# Editing a nanobody against a Paenibacillus phage tail assembly chaperone

Target, a phage tail assembly chaperone from Paenibacillus (possibly one domain of it): MTKKLTVAELLKMKDSLVNRKETTKNLYVESLASEITIKELPASIIEEATGMEERSDEYALLYGVSEPNLRDASLLAAYECNEPTDIVVKLFKVGEIKAIAGELMKLSGYGIDAVKVVDKQIKN

Starting nanobody, numbered sequentially rather than by an antibody scheme: QVQLQESGGGLVQAGGSLTLSCAVSGLILAIDAMGWFRQAPGKEREFVAAIRWLAGSTYYTDSVKGRFTISRDNAKNTVFLQMNSLKPEDTAVYYCAAIDLATLRDPRRLEDYDYWGQGTQVTVSS

All structures and binding outcomes here come from computational prediction, not measurement.

## L54W

The binder's Leu54, in CDR2, rests against target Tyr59. With tryptophan there, the mutant is predicted to bind more tightly and becomes the parent sequence. Trp54 meets target Glu83 and Pro84 instead, probably because its broad ring covers this loop-to-helix junction well.

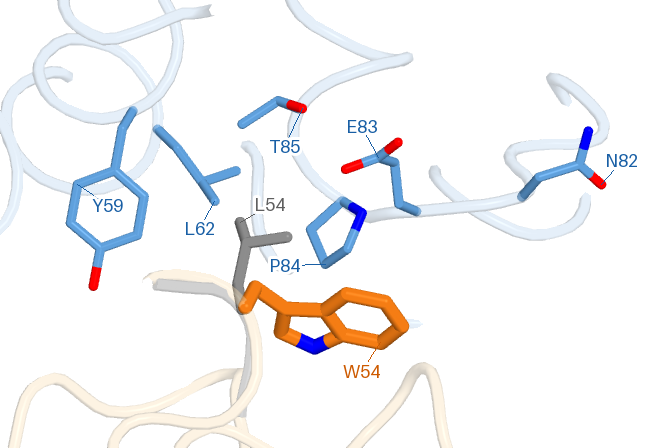
L54W near target Tyr59, Glu83 and Pro84, with the old side chain gray, the new one orange and target residues blue. Each close-up shows one of several predicted models, with close polar atoms joined by dashes; the discussion ignores those that don't recur across predictions.

## R52L and L104R

The binder's Arg52 (CDR2) forms a salt bridge with target Glu48, while its Leu104 (CDR3) contacts target Pro42, Ile45 and Tyr63. Together, these edits are predicted to weaken binding. Leu52 touches Glu48 without the bridge, Arg104 only grazes the target, and binder Tyr59 loses its hydrogen bond to Glu48. Either removing a paired charge or bringing one to a largely nonpolar patch could be responsible.

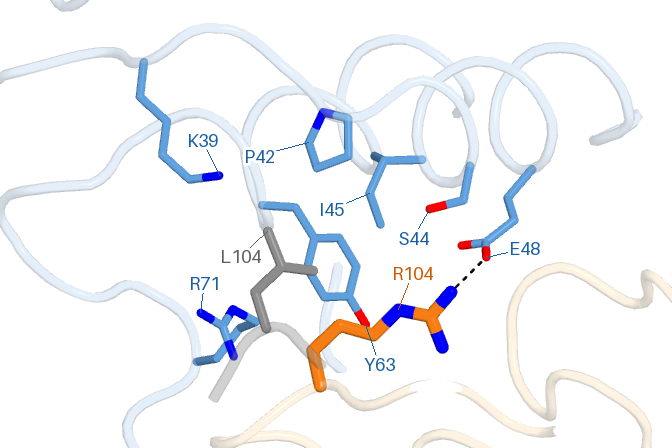
L104R near target Pro42, Ile45, Tyr63 and Arg71.

## L29N

In CDR1, Leu29 lies against target Leu76, Glu83 and Pro84. The asparagine mutant is expected to bind more weakly. Asn29 makes only glancing contact, and binder Ala102 loses its backbone hydrogen bond to target Asn69. A polar amide is probably a poor partner for leucine and proline.

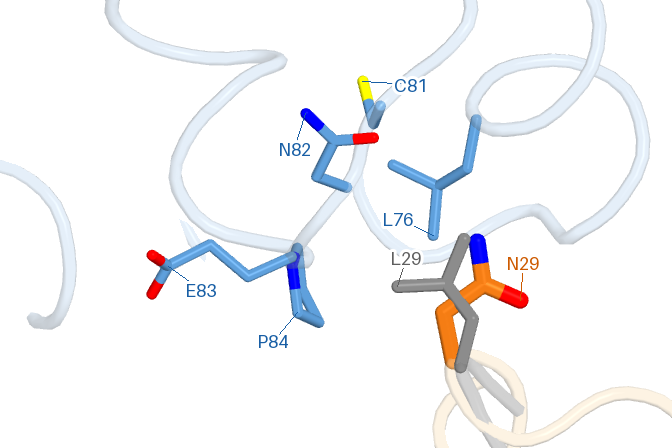
L29N near target Leu76, Cys81, Glu83 and Pro84.

## A55T

Ala55 of CDR2 sits against target Met52 and Tyr59. Predicted binding is weaker with threonine. Thr55 hydrogen-bonds to target Glu48, as binder Ser57 now does, but it leaves Met52, and binder Tyr59 loses its own bond to Glu48. The new bonds apparently fail to repay the lost contacts.

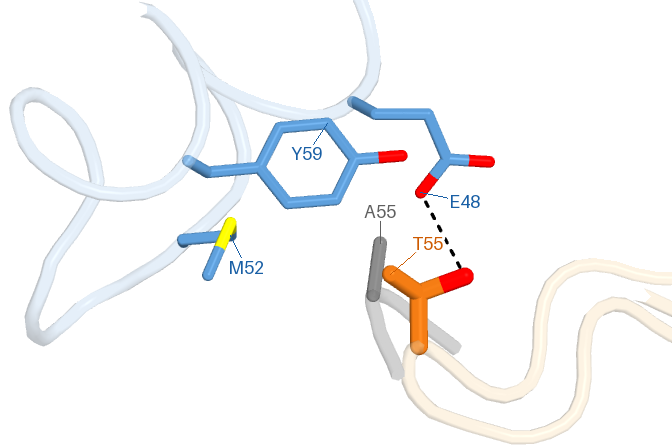
A55T beside target Glu48, Met52 and Tyr59.

## W54F

The parent's Trp54 covers target Glu83 and Pro84. With phenylalanine, the nanobody is predicted to bind more weakly. Phe54 retains only Glu83, suggesting that the larger ring is needed to span both residues.

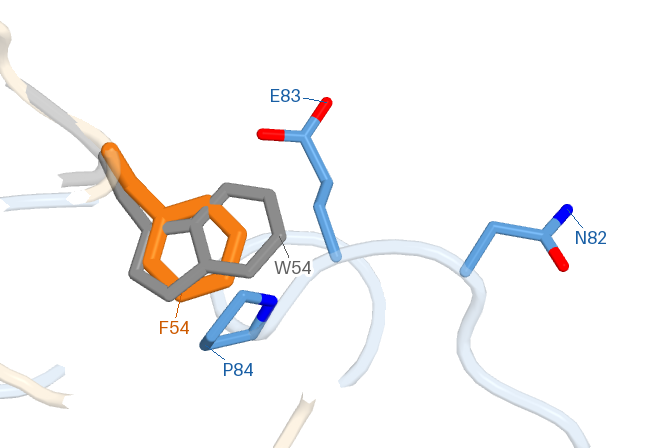
W54F beside target Glu83 and Pro84.

## Y59L and A102F

The binder's Tyr59 (CDR2) hydrogen-bonds to target Glu48, and the backbone of its Ala102 (CDR3) bonds to target Asn69 and Arg71. This double mutant is predicted to bind more weakly. Phe102 keeps the backbone bonds and adds contact with target Asn69 and Asp72, whereas Leu59 has no lasting contact. Losing the tyrosine seems the likelier cause, though the pair cannot establish it.

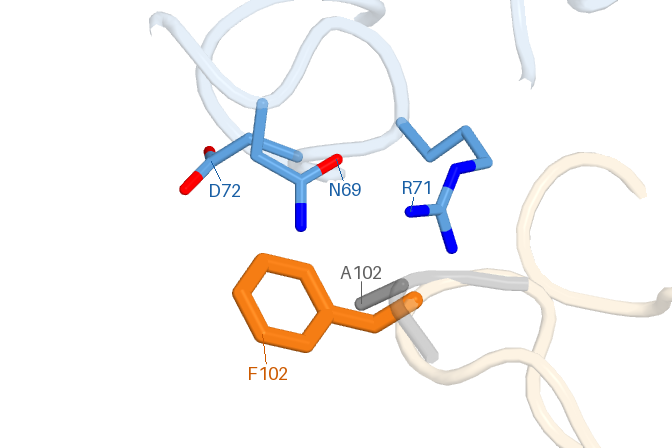
A102F beside target Asn69, Arg71 and Asp72.

## Y59N

Here asparagine alone replaces the binder tyrosine that bonds to target Glu48. The prediction is weaker binding. Asn59 holds no stable contact, probably because it is too short. Binder Ser57 gains a bond to Glu48, but binder Ala55 loses target Met52.

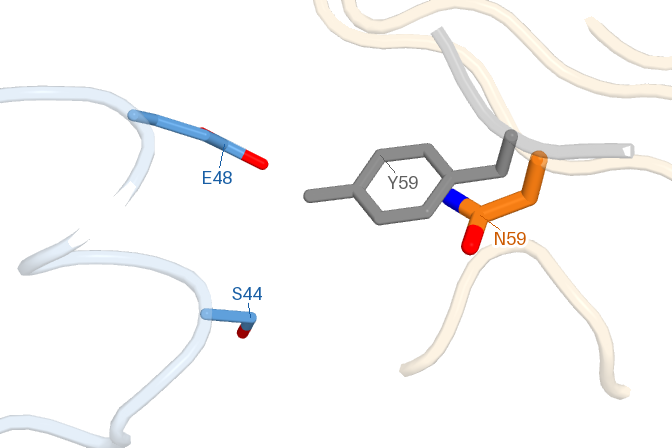
Y59N near target Ser44 and Glu48.

## Y59A

This edit trims binder Tyr59 to a methyl group, removing the hydroxyl that meets target Glu48. The mutant is predicted to bind more weakly. Ala59 makes no persistent contact, and its neighbours shift as they do with asparagine. The position appears to need both reach and a hydrogen-bond donor.

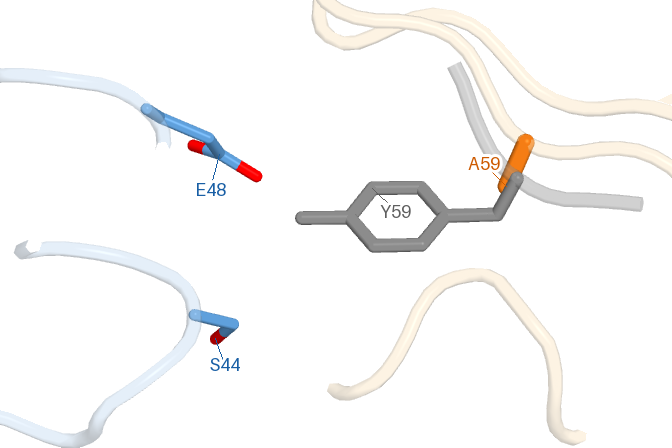
Y59A near target Ser44 and Glu48.

## R52N

Asparagine replaces binder Arg52, the salt-bridge partner of target Glu48. Binding is computed to be weaker. No reliable bound arrangement emerges, so new contacts cannot be described, but a short, neutral side chain cannot supply the original charge pair.

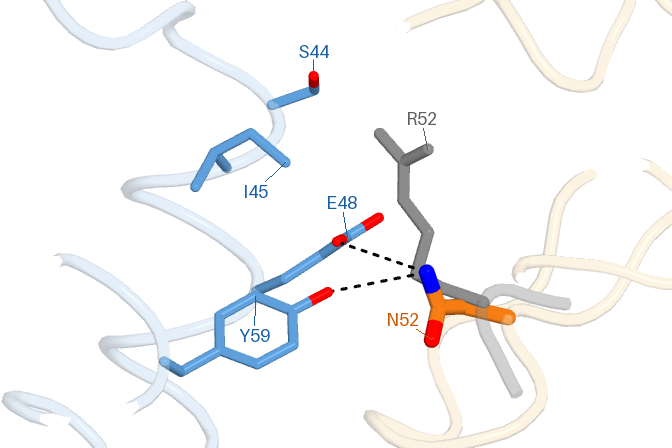
R52N near target Ser44, Ile45, Glu48 and Tyr59.

## L104M

The binder's Leu104 touches target Pro42, Ile45 and Tyr63. The methionine mutant is predicted to bind more tightly and takes over as the parent sequence. Met104 keeps Tyr63 and reaches target Arg71, although binder Ala102 loses its bond to target Asn69. A flexible, nonpolar chain may fit better here, but the contacts alone do not explain the gain.

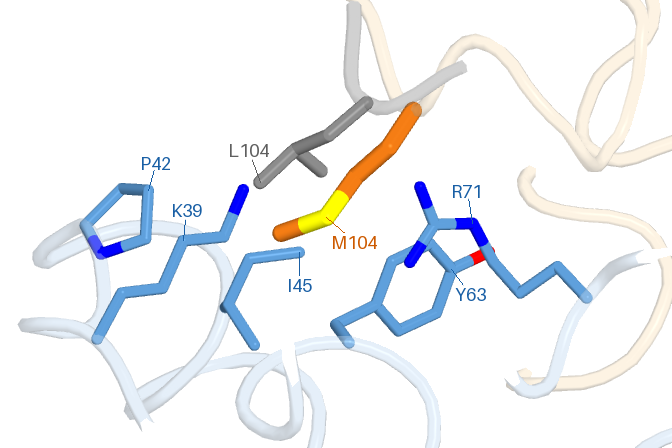
L104M among target Pro42, Ile45, Tyr63 and Arg71.

## M104F

The binder's Met104 now lies against target Tyr63 and Arg71. Phenylalanine is predicted to make binding weaker. Phe104 returns to the target residues that leucine touched, and the bond from binder Ala102 to target Asn69 reappears. Methionine's flexibility or its contact with Arg71 may matter more than these.

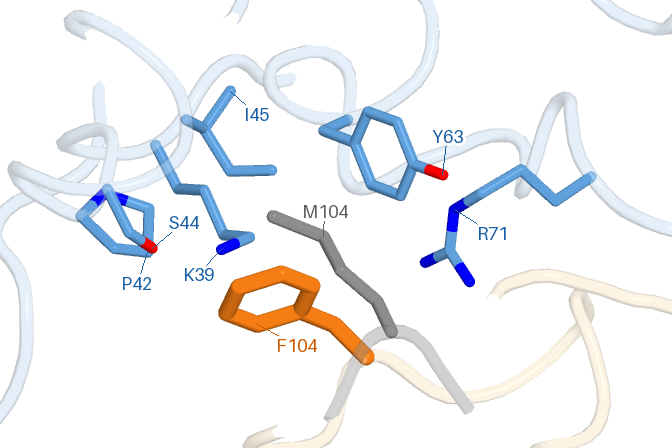
M104F among target Pro42, Ile45, Tyr63 and Arg71.

## R52K and M104F

Lysine replaces binder Arg52, which pairs with target Glu48, and phenylalanine again replaces Met104, which touches target Tyr63 and Arg71. Predicted binding is essentially unchanged, so the parent sequence stays. Lys52 preserves the salt bridge, and Phe104 contacts target Pro42, Ile45 and Tyr63. Since M104F alone is unfavorable, lysine seems at least as suitable as arginine in this background.

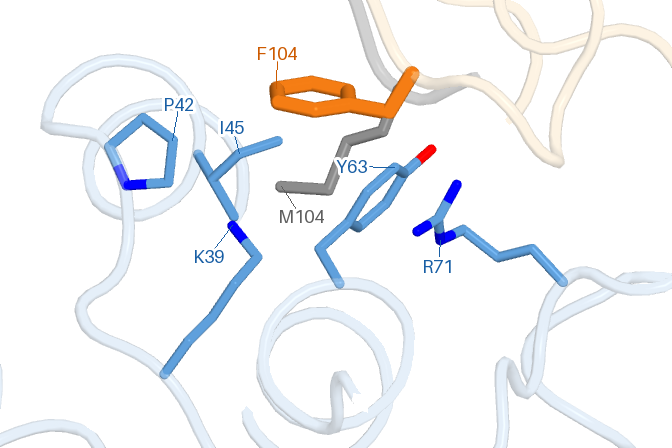
M104F, from the double mutant, near target Ile45, Tyr63 and Arg71.

## S57R

Ser57 in CDR2 rests against target Glu48. With arginine, the mutant is expected to bind more weakly. Yet Arg57 keeps that contact and adds a salt bridge and a hydrogen bond to the backbone of target Glu47. The contacts do not account for the outcome; immobilizing and desolvating a long, charged chain may be costly.

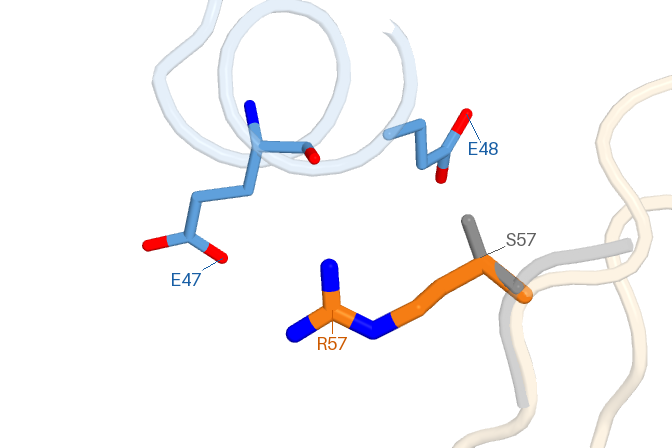
S57R beside target Glu47 and Glu48.

## L29M and A102N

In the current parent, binder Leu29 touches target Leu76, Cys81, Glu83 and Pro84, and the Ala102 backbone bonds to target Arg71. The two edits give weaker predicted binding. Met29 trades Cys81 for target Asn82, while Asn102 adds a hydrogen bond to target Asn69. Neither change clearly explains the result.

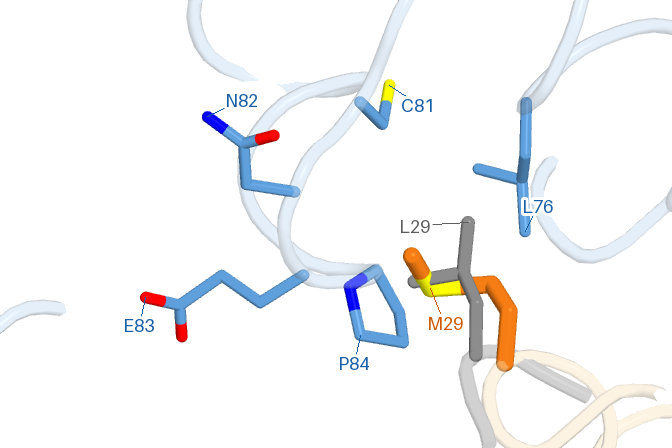
L29M near target Leu76, Cys81, Asn82, Glu83 and Pro84.

## S57A and A102W

The binder's Ser57 contacts target Glu48, and its Ala102 bonds through the backbone to target Arg71. This mutant is predicted to bind more tightly, and both edits enter the parent sequence. Ala57 still touches Glu48. Trp102 makes backbone bonds to target Asn69 and Arg71 and lies against Asn69 and Asp72. That added surface may help, as phenylalanine's similar contacts accompanied the loss of binder Tyr59, but neither edit is tested alone.

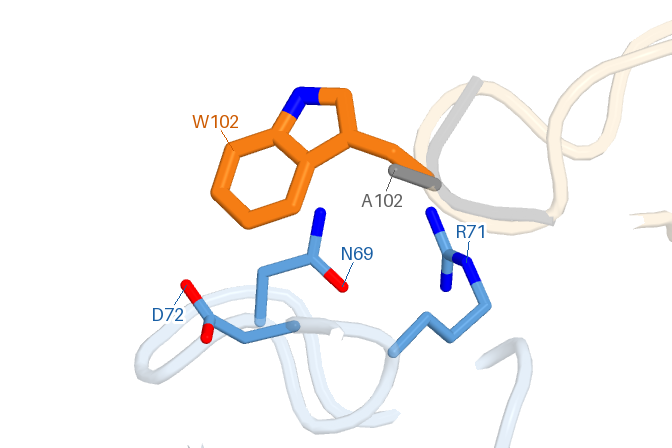
A102W beside target Asn69, Arg71 and Asp72.

## A57T and Y59P

Binder residues Ala57 and Tyr59 both touch target Glu48, the tyrosine through a hydrogen bond as well. With threonine and proline in their places, the nanobody is predicted to bind far more weakly. The model cannot place it with confidence. Proline removes the hydroxyl and may distort the backbone, although threonine could also contribute.

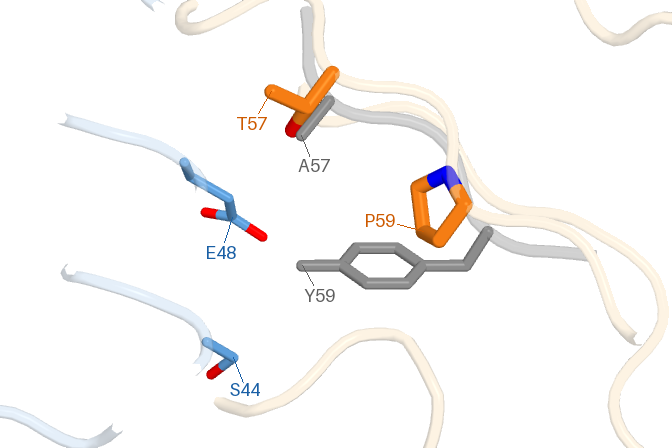
A57T and Y59P near target Ser44 and Glu48.

## A55S

The binder's Ala55 still meets target Met52 and Tyr59. Weaker binding is predicted for serine. Ser55 keeps both contacts and adds a hydrogen bond to target Glu48. As with threonine, the hydroxyl may lose more by leaving water than it recovers from that bond.

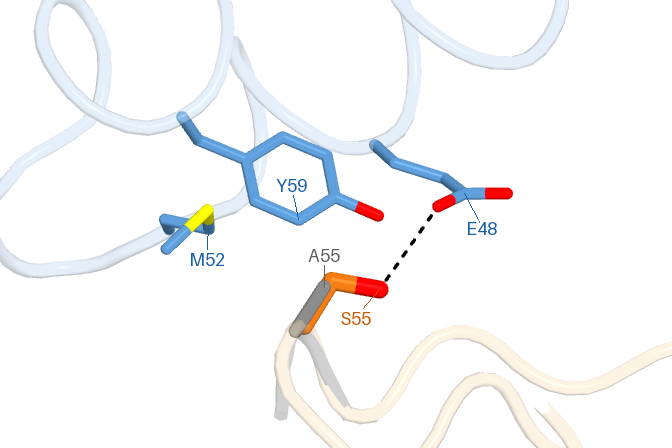
A55S beside target Glu48, Met52 and Tyr59.

## The resulting design

The best design carries L54W, S57A, A102W and L104M. It is predicted to bind far more tightly than the starting nanobody, with a confidently modelled interface.

Final sequence: QVQLQESGGGLVQAGGSLTLSCAVSGLILAIDAMGWFRQAPGKEREFVAAIRWWAGATYYTDSVKGRFTISRDNAKNTVFLQMNSLKPEDTAVYYCAAIDLWTMRDPRRLEDYDYWGQGTQVTVSS

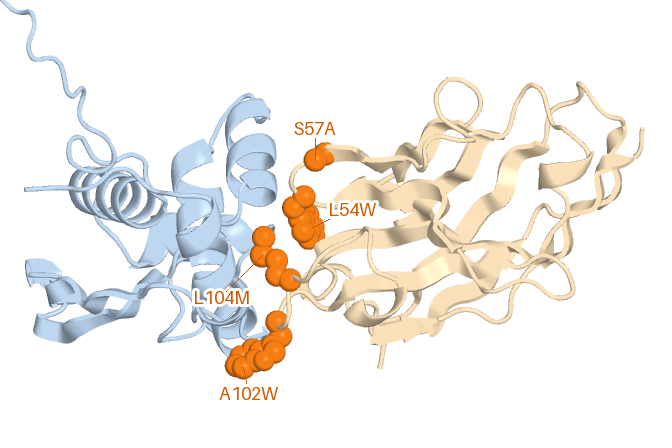
The final complex, with the target pale blue, the binder pale orange and side chains that differ from the start as orange spheres.

## What the target wants

Around target Glu48, the predictions favor a positive charge at binder position 52 and tyrosine at 59. They favor small side chains nearby: alanine at 55, against target Met52 and Tyr59, and alanine at 57, though that edit is supported only together with Trp102.

Near target Pro84, they favor nonpolar cover from binder Leu29 and Trp54. The target loop holding Asn69, Arg71 and Asp72 takes backbone hydrogen bonds from binder Leu101 and Trp102 and accommodates the latter's large ring. At binder position 104, flexible methionine is preferred, touching target Tyr59, Tyr63 and Arg71 in the final model.

The predictions argue against removing the charge at 52, replacing binder Tyr59, shrinking Trp54, or introducing asparagine at 29, a hydroxyl at 55 or arginine at 57. On this surface, an extra hydrogen bond or salt bridge does not by itself mean tighter predicted binding.